Designing a minibinder against oligoribonuclease

Target, oligoribonuclease: MQQPLVWVDLEMTGLDPERHHIVEIAVIVTDGALEREQEGPDLVVTAPAGALEAMDPVVVRMHEASGLIGEIRAATLTVGQAESQVLRFLTEHVPDSRSAPLAGNSVHADRAFLRRHMPELEAYVHYRNVDVSTIKELARRWYPEAFEDAPAKDDGHRALADIRASIQELRYYRRSVFR

Starting binder: NEELEEEFRAEIRALIEYLAALDGVDDYEEFSEDLDELMAEFFENHADDDDYEEEADEMFDDFFKKYRGYADFASRLATVFKAIFKDFIEELNQ

The predicted pose of the binder on its target:
């Protein structure tokens, strides 16, 4: 793919990378024009002992609403095993290390979790972000009609579906605010 | 039941704070106040209604459509809010 982007979304047990854990990771690789997609793994990751019991009640409710909580309890894949599977996918589709930016919504937050819990994966992607939330913030300020006219986002709090929503959101802004 | 309503409102307030922090939204107070007023109006007008689930779904869907300008935040909230509200209504009817 020309000028690939590595799209990532995570589900976590909380907001603090030092105290909380990754429980789902999904990846998609696209070209720079967003015309081609290569769907990667969507992996539910087992939580360390006590981590589920320690979740804030609101986080528990969120994962119950999405259906993720039952999958986490049944999961046996460790965070290291999940990292290895994602890296195998990326090395096949993005063979040049550190060549593709990390893409998503508020993706600096995902990168913080990757740096703490999946450091080999974080090191494999380029340090630059393609953050759709940044594009959205600029659209709100500079193109308020485009921002207000944006299609409804169907966010189900599941990693792969959320990546697809982010890609569609960037496609919308590409055609509505970029020349 | 006032105790159940208070617990529900507290849970929704916690959800709003969590999702605002997740998306980096720091100006959610007007949204939170508007939602709280909508919930208060709904319970005042439908306190004795036996089957108000469909009307509630429509009213809250219309509210969340109005706030799509906070795209990630409003969408994430709407999904979880409906699940919490459904559980609350089931508990209230017991």
């Amino acid at each position: 793919m020309q000028q690939p982007l590595v799209w990532v979304d995570l589900e976590m047990t909380g907001l603090d990378p030092e105290r909380h854990h990754i429980v789902e990771i999904a990846v998609i690789v696209t070209d720079g024009a967003l015309e081609r997609e290569q769907e990667g793994p969507d992996l539910v990751v087992t939580a360390p002992a006590g981590a589920l019991e320690a979740m804030d009640p609101v986080v528990v409710r969120m994962h119950e609403a999405s259906g993720l909580i039952g999958e986490i309890r049944a999961a046996t894949l460790t965070v290291g095993q999940a990292e290895s599977q994602v890296l195998r996918f990326l090395t096949e589709h993005v063979p040049d290390s550190r060549s593709a930016p990390l893409a998503g919504n508020s993706v600096h937050a995902d990168r913080a979790f990757l740096r703490r819990h999946m450091p080999e994966l974080e090191a494999y992607v380029h340090y630059r972000n393609v953050d759709v939330s940044t594009i959205k913030e600029l659209a709100r300020r500079w193109y308020p009609e485009a921002f207000e006219d944006a299609p409804a986002k169907d966010d189900g709090h599941r990693a792969l579906a959320d990546i697809r929503a982010s890609i569609q959101e960037l496609r919308y802004y590409r055609r509505s605010v970029f020349r | 039941n006032e105790e159940l309503e208070e617990e529900f409102r507290a849970e929704i307030r916690a959800l709003i704070e969590y999702l605002a922090a997740l998306d980096g939204v720091d100006d959610y107070e007007e949204f939170s106040e508007d939602l709280d007023e909508l919930m208060a109006e709904f319970f005042e007008n439908h306190a004795d209604d036996d089957d108000y689930e469909e009307e509630a779904d429509e009213m809250f869907d219309d509210f969340f459509k109005k706030y799509r300008g906070y795209a990630d935040f409003a969408s994430r909230l709407a999904t979880v809010f409906k699940a919490i509200f459904k559980d609350f209504i089931e508990e209230l009817n017991q």

All structures and binding effects here are predictions from computer-built interfaces, not measurements.

Round 1. The mutation G69W places tryptophan in a binder loop, where the original glycine only grazes target F147. Does G69W weaken or strengthen binding to the target? Prediction: Neither; binding holds about steady. The large ring of W69 lies against target R140 and F147, but the extra contact brings no clear benefit. One possibility is that the cost of replacing a flexible loop glycine offsets it. The starting design remains the current lead.

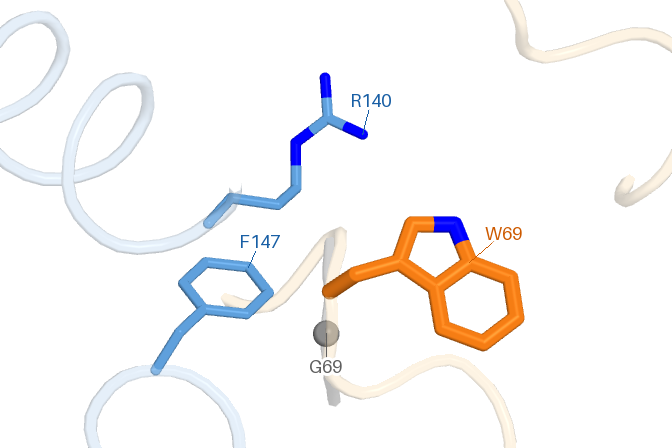
G69W is shown near target R140 and F147, with the old side chain in gray, the new one in orange and the target's residues in blue. Throughout, dashed lines are the polar contacts of just the one model drawn; the description keeps to bonds found in a majority of the models.

Round 2. Binder L22, in helix 1, rests against L15 in a target loop. How does L22D change binding to the target? Prediction: It leaves binding much as it is. The aspartate still reaches target L15, while elsewhere binder T79 loses its contact with target H157. A hydrophobic side chain does not seem essential at position 22 in this design. The mutation is not kept.

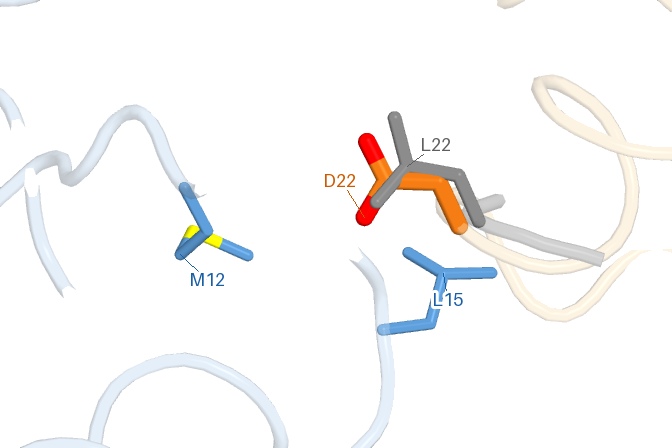
L22D is shown with target M12 and L15.

Round 3. Binder S75, in helix 4, forms a hydrogen bond to the backbone of target K153. Briefly, what does S75T do to binding? Prediction: No real effect. Threonine sits against target K153 without the hydrogen bond, which suggests either that the bond is worth little or that contact from the added methyl group makes up for it. The current lead keeps S75.

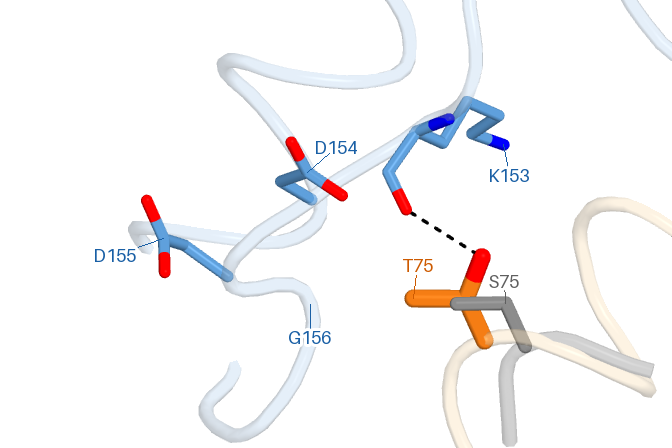
S75T is shown with target K153, D154, D155 and G156.

Round 4. Binder R76, in helix 4, makes only light contact with target D155, H157 and D162. Is R76K a help, a hindrance or neither for binding? Prediction: Neither, really. Lysine brushes the same target residues. Both side chains are long and positively charged, so they probably suit this acidic patch about equally. R76 stays.

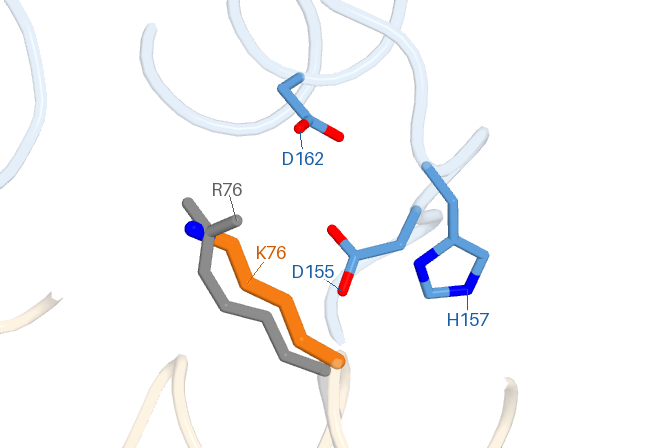
R76K is shown with target D155, H157 and D162.

Round 5. Binder Y18, in helix 1, nestles against target L15 and the helical target residues V58, V59 and M62. Does Y18N weaken or strengthen binding? Prediction: It weakens binding greatly. The variant cannot be placed on the target with confidence, so its contacts are unknown. The likely reason for the loss is that small, polar asparagine cannot cover this hydrophobic patch as an aromatic ring does. Y18 stays.

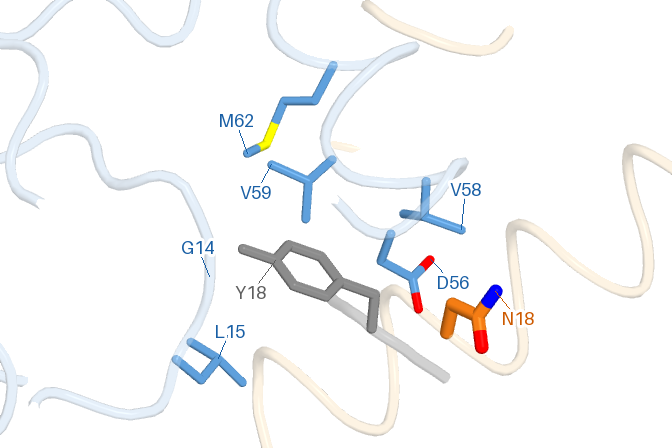
Y18N is shown with target residues including L15, V58, V59 and M62.

Round 6. Binder R68, in a loop, leans on A152 in a target loop. How does R68M change binding? Prediction: It leaves binding about the same. Methionine finds no lasting contact with the target, so neither the arginine's charge nor its contact with target A152 appears to contribute much. The starting design is still the current lead.

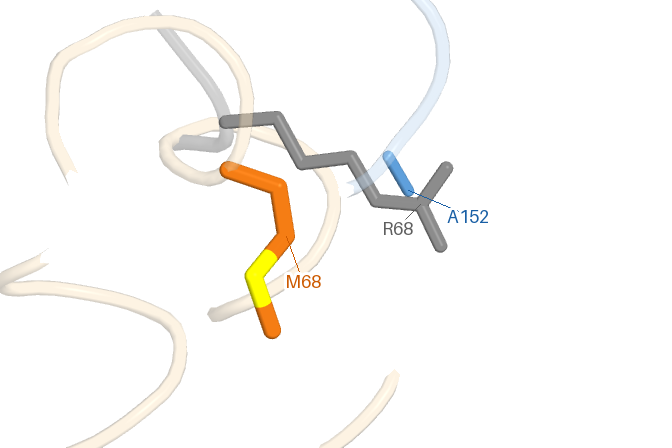
R68M is shown with target A152.

Round 7. Y18E/R68H changes both the helix 1 tyrosine that covers target L15, V58, V59 and M62 and the loop arginine that meets target A152. In short, what does the pair do to binding? Prediction: It impairs binding severely. No reliable bound arrangement emerges. Neither mutation is tested alone, but Y18E is the likelier cause: position 68 tolerates methionine, whereas asparagine at position 18 fares very poorly, and glutamate would bring a charge to the same nonpolar patch. Both mutations are dropped.

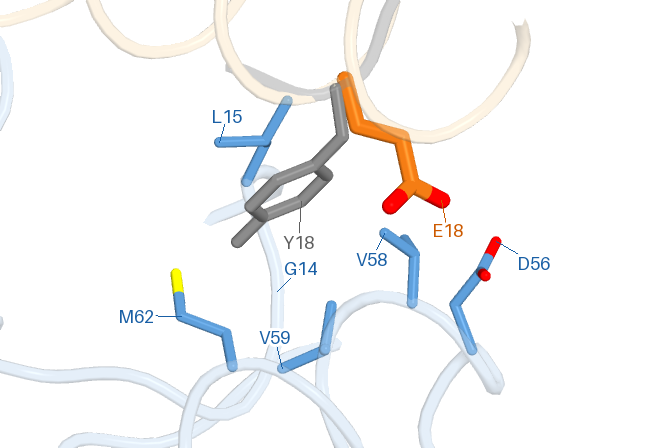
Y18E is shown with the variant laid onto the earlier design's pose, near target residues including L15, V58, V59 and M62.

Round 8. R68K/E91K changes the loop arginine beside target A152 and a helix 4 glutamate that has no stable contact with the target. Is the pair a help, a hindrance or neither? Prediction: A help. Binder K68 skims target F147 and E148, and binder Y70 now lies against target E137 and hydrogen-bonds to it. Binder K91 sits near target R61, a pairing of like charges that would not be expected to help. The gain may come from the loop settling so that Y70 engages, but it cannot be assigned to either mutation. Both are carried forward in the new current lead.

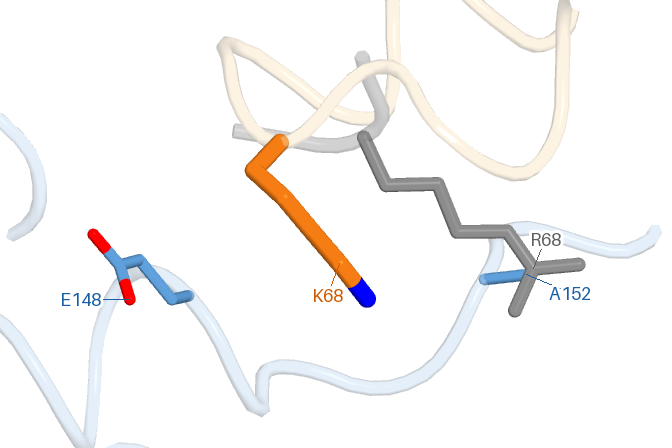
R68K is shown with target E148 and A152.

Round 9. Binder L19, in helix 1, just reaches target M62, and binder S75, in helix 4, hydrogen-bonds to the backbone of target K153. Does L19F/S75A weaken or strengthen binding? Prediction: It weakens binding. F19 presses on target M62 and H157, A75 touches target K153 without a hydrogen bond, and the binder shifts. Binder K68 gains a hydrogen bond to the backbone of target E148, while binder R76 gains a salt bridge to target D155 and a backbone hydrogen bond to target H157. In exchange, binder L15, Y18 and D27 lose their contacts with target V58, M62 and R140, respectively. Since S75T gives up the same hydrogen bond harmlessly, the rigid phenyl ring may be displacing helix 1, though the two effects are not separated. Neither mutation is kept.

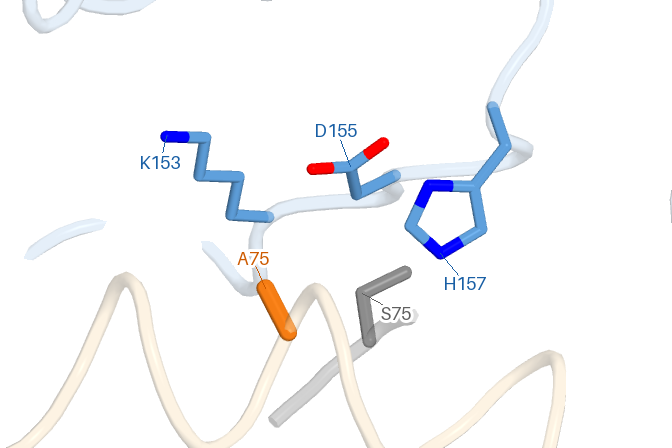
S75A is shown with target K153, D155 and H157.

Round 10. Binder A83, in helix 4, has only a glancing contact with target A65. How does A83Y change binding? Prediction: It boosts binding. The tyrosine lies along E64 and A65 on the target helix and forms a hydrogen bond to E64. Its ring probably fills space that alanine leaves empty, while its hydroxyl group suits an acidic neighbor. A83Y joins R68K/E91K in the current lead.

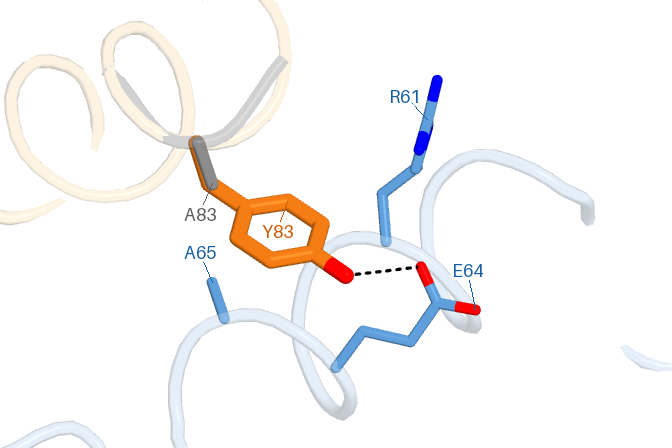
A83Y is shown with target R61, E64 and A65.

Round 11. Binder A78, in helix 4, makes no consistent contact with the target. Briefly, what does A78K do to binding? Prediction: It impairs binding. Lysine does not engage the target either, yet binder E11 no longer lies against target R61, and binder Y70 loses its packing with target E137 and a hydrogen bond to target R140. The effect seems indirect, perhaps because a long, charged side chain disturbs the binder's own structure. A78 stays.

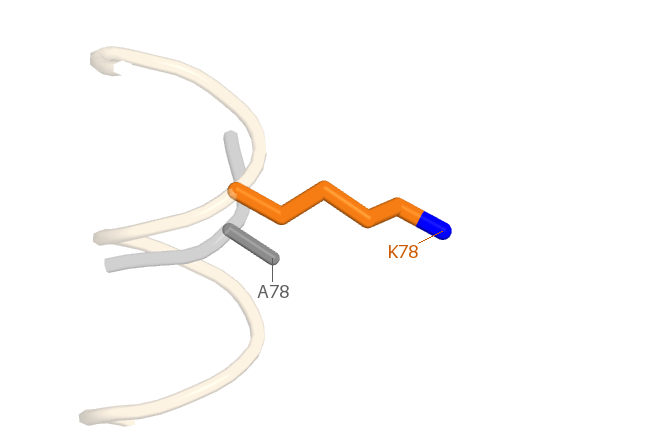
A78K is shown with no target residue close enough to be drawn.

Round 12. In the current lead, binder L19 in helix 1 rests on target M62. Is L19R a help, a hindrance or neither? Prediction: A help. Arginine only brushes target M62, but binder L15 now settles against that methionine. Arginine's flexible chain may leave room for this neighbor, in contrast to the variant carrying phenylalanine here, although the contacts explain the gain only in part. L19R is added to the current lead.

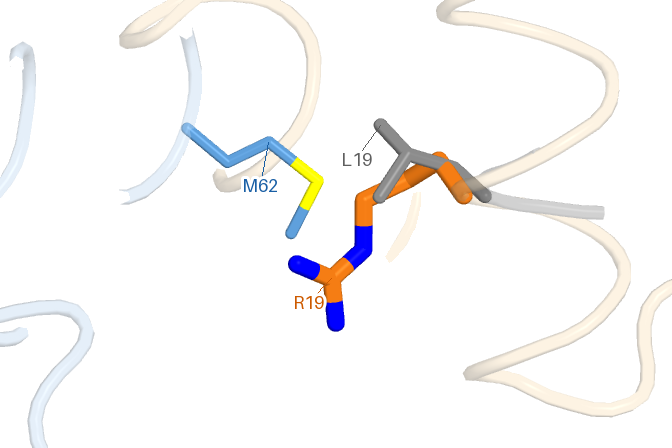
L19R is shown with target M62.

Round 13. Binder A71, in a loop, sits against target A150, and binder I84, in helix 4, lies against target R61. Does A71I/I84E weaken or strengthen binding? Prediction: It weakens binding sharply. The modelled complex is too uncertain to reveal new contacts. Isoleucine may crowd the target loop, or glutamate may remove nonpolar support for target R61 despite its complementary charge. Either or both could be responsible, and neither is kept.

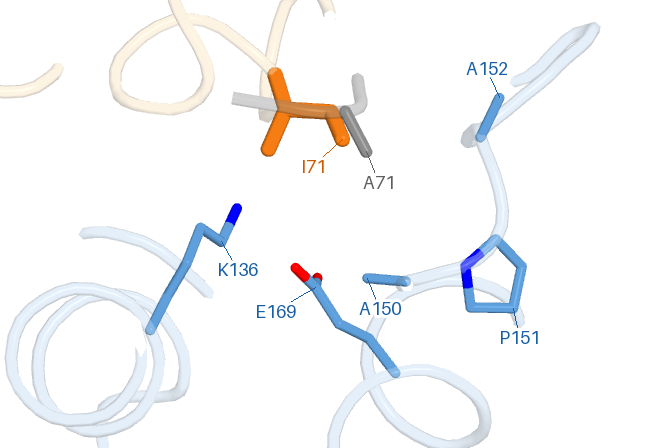
A71I is shown with target K136, A150, P151, A152 and E169.

Round 14. Binder A74, in helix 4, has no lasting contact with the target. How does A74R change binding? Prediction: It erodes binding badly. Arginine gains no steady partner on the target, and binder Y70 loses its contacts with target K136 and E137, including the hydrogen bond to E137. As at position 78, a small side chain may be needed to let the loop carrying Y70 sit in place. A74 stays.

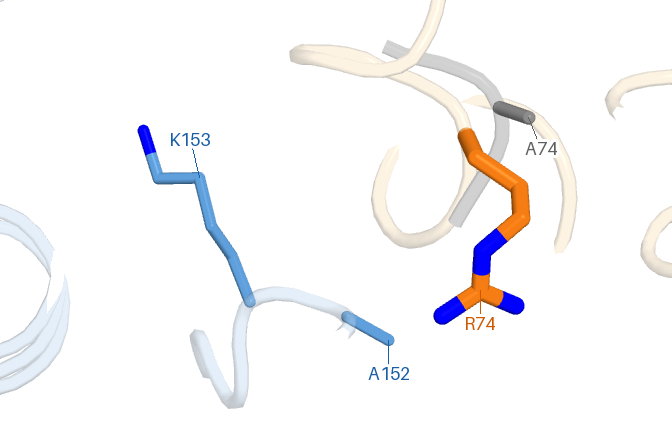
A74R is shown with target A152 and K153.

Round 15. Binder L22, in helix 1, now touches both L15 and M62 of the target. In short, what does L22K do to binding? Prediction: It impairs binding. Lysine keeps the contact with target L15 but loses M62, and binder Y70 no longer rests against target E137. Aspartate is tolerated here in round 2, so polarity alone is an unlikely explanation. The leucine may matter more now that it reaches target M62, or a positive charge may sit poorly near binder R19. L22 stays.

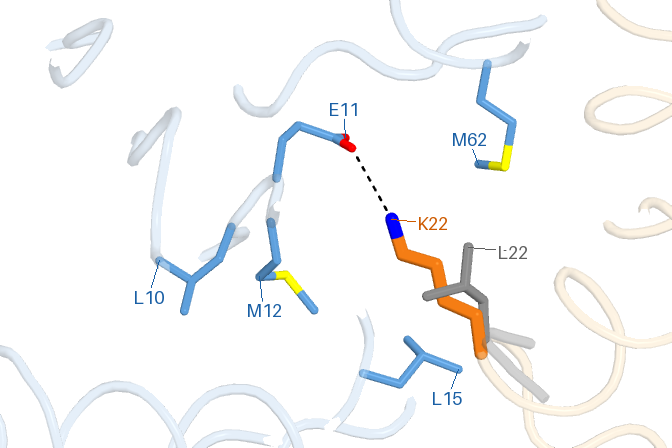
L22K is shown with target residues including M12, L15 and M62.

Round 16. Binder T79, in helix 4, lies against H157 in a target loop. Is T79M a help, a hindrance or neither? Prediction: A major hindrance. Methionine reaches target A65 and S66 instead. Binder K68 gains contact with target E148 and a hydrogen bond to the backbone of target A150, and binder R76 forms a salt bridge with target E11, but binder Y70 loses its hold on target K136 and E137. The contact with target H157 also disappears in round 2 at no clear cost, so the likelier problem is that the longer side chain rearranges the interface. The mutation is not kept.

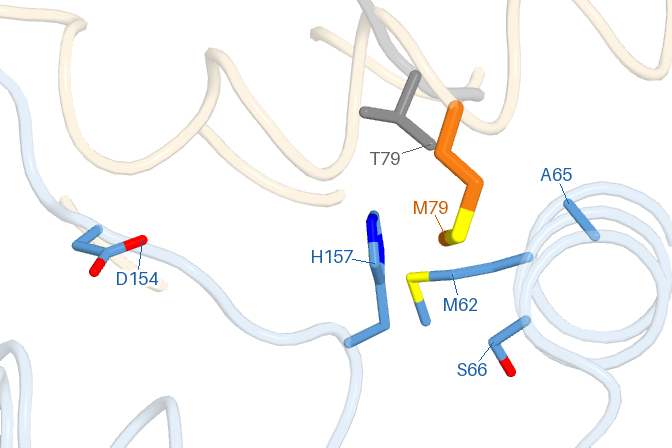
T79M is shown with target residues including A65, S66 and H157.

The best design overall carries L19R/R68K/A83Y/E91K. It is predicted to bind far better than the starting design, and its interface is modelled with confidence.

Final binder: NEELEEEFRAEIRALIEYRAALDGVDDYEEFSEDLDELMAEFFENHADDDDYEEEADEMFDDFFKKYKGYADFASRLATVFKYIFKDFIEKLNQ

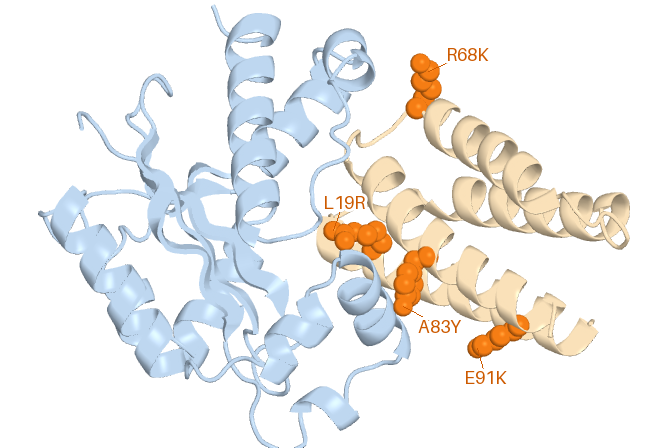
The whole final complex is shown with the target in pale blue, the binder in pale orange and the side chains that differ from the start as orange spheres.

The predictions favor a binder that covers the hydrophobic patch formed by target L15, V58, V59 and M62. Aromatic Y18 appears central on the binder's side, supported by leucines at positions 15 and 22, with arginine preferred to leucine at position 19. From helix 4, nonpolar V80 and I84 lie against the target helix around R61, and a tyrosine at position 83 adds both surface contact and a hydrogen bond to target E64. The acidic binder residues E11 and D87 form salt bridges with target R61, although their value is not tested directly.

The predictions also favor keeping binder Y70 against target K136, E137, R140 and F147. This tyrosine is never mutated, but it gains contacts with the favorable R68K/E91K pair and loses them in several poorer variants. There is more latitude at binder positions 69, 75 and 76, where tryptophan, threonine and lysine, respectively, change little in the starting design.

The changes to avoid, on these predictions, are small polar or acidic replacements for binder Y18, long basic side chains in place of A74 or A78, methionine at position 79, and lysine at position 22 in the final design. The pairs L19F/S75A and A71I/I84E are disfavored too. A new contact is most promising when it leaves binder Y18 and Y70 seated on the target.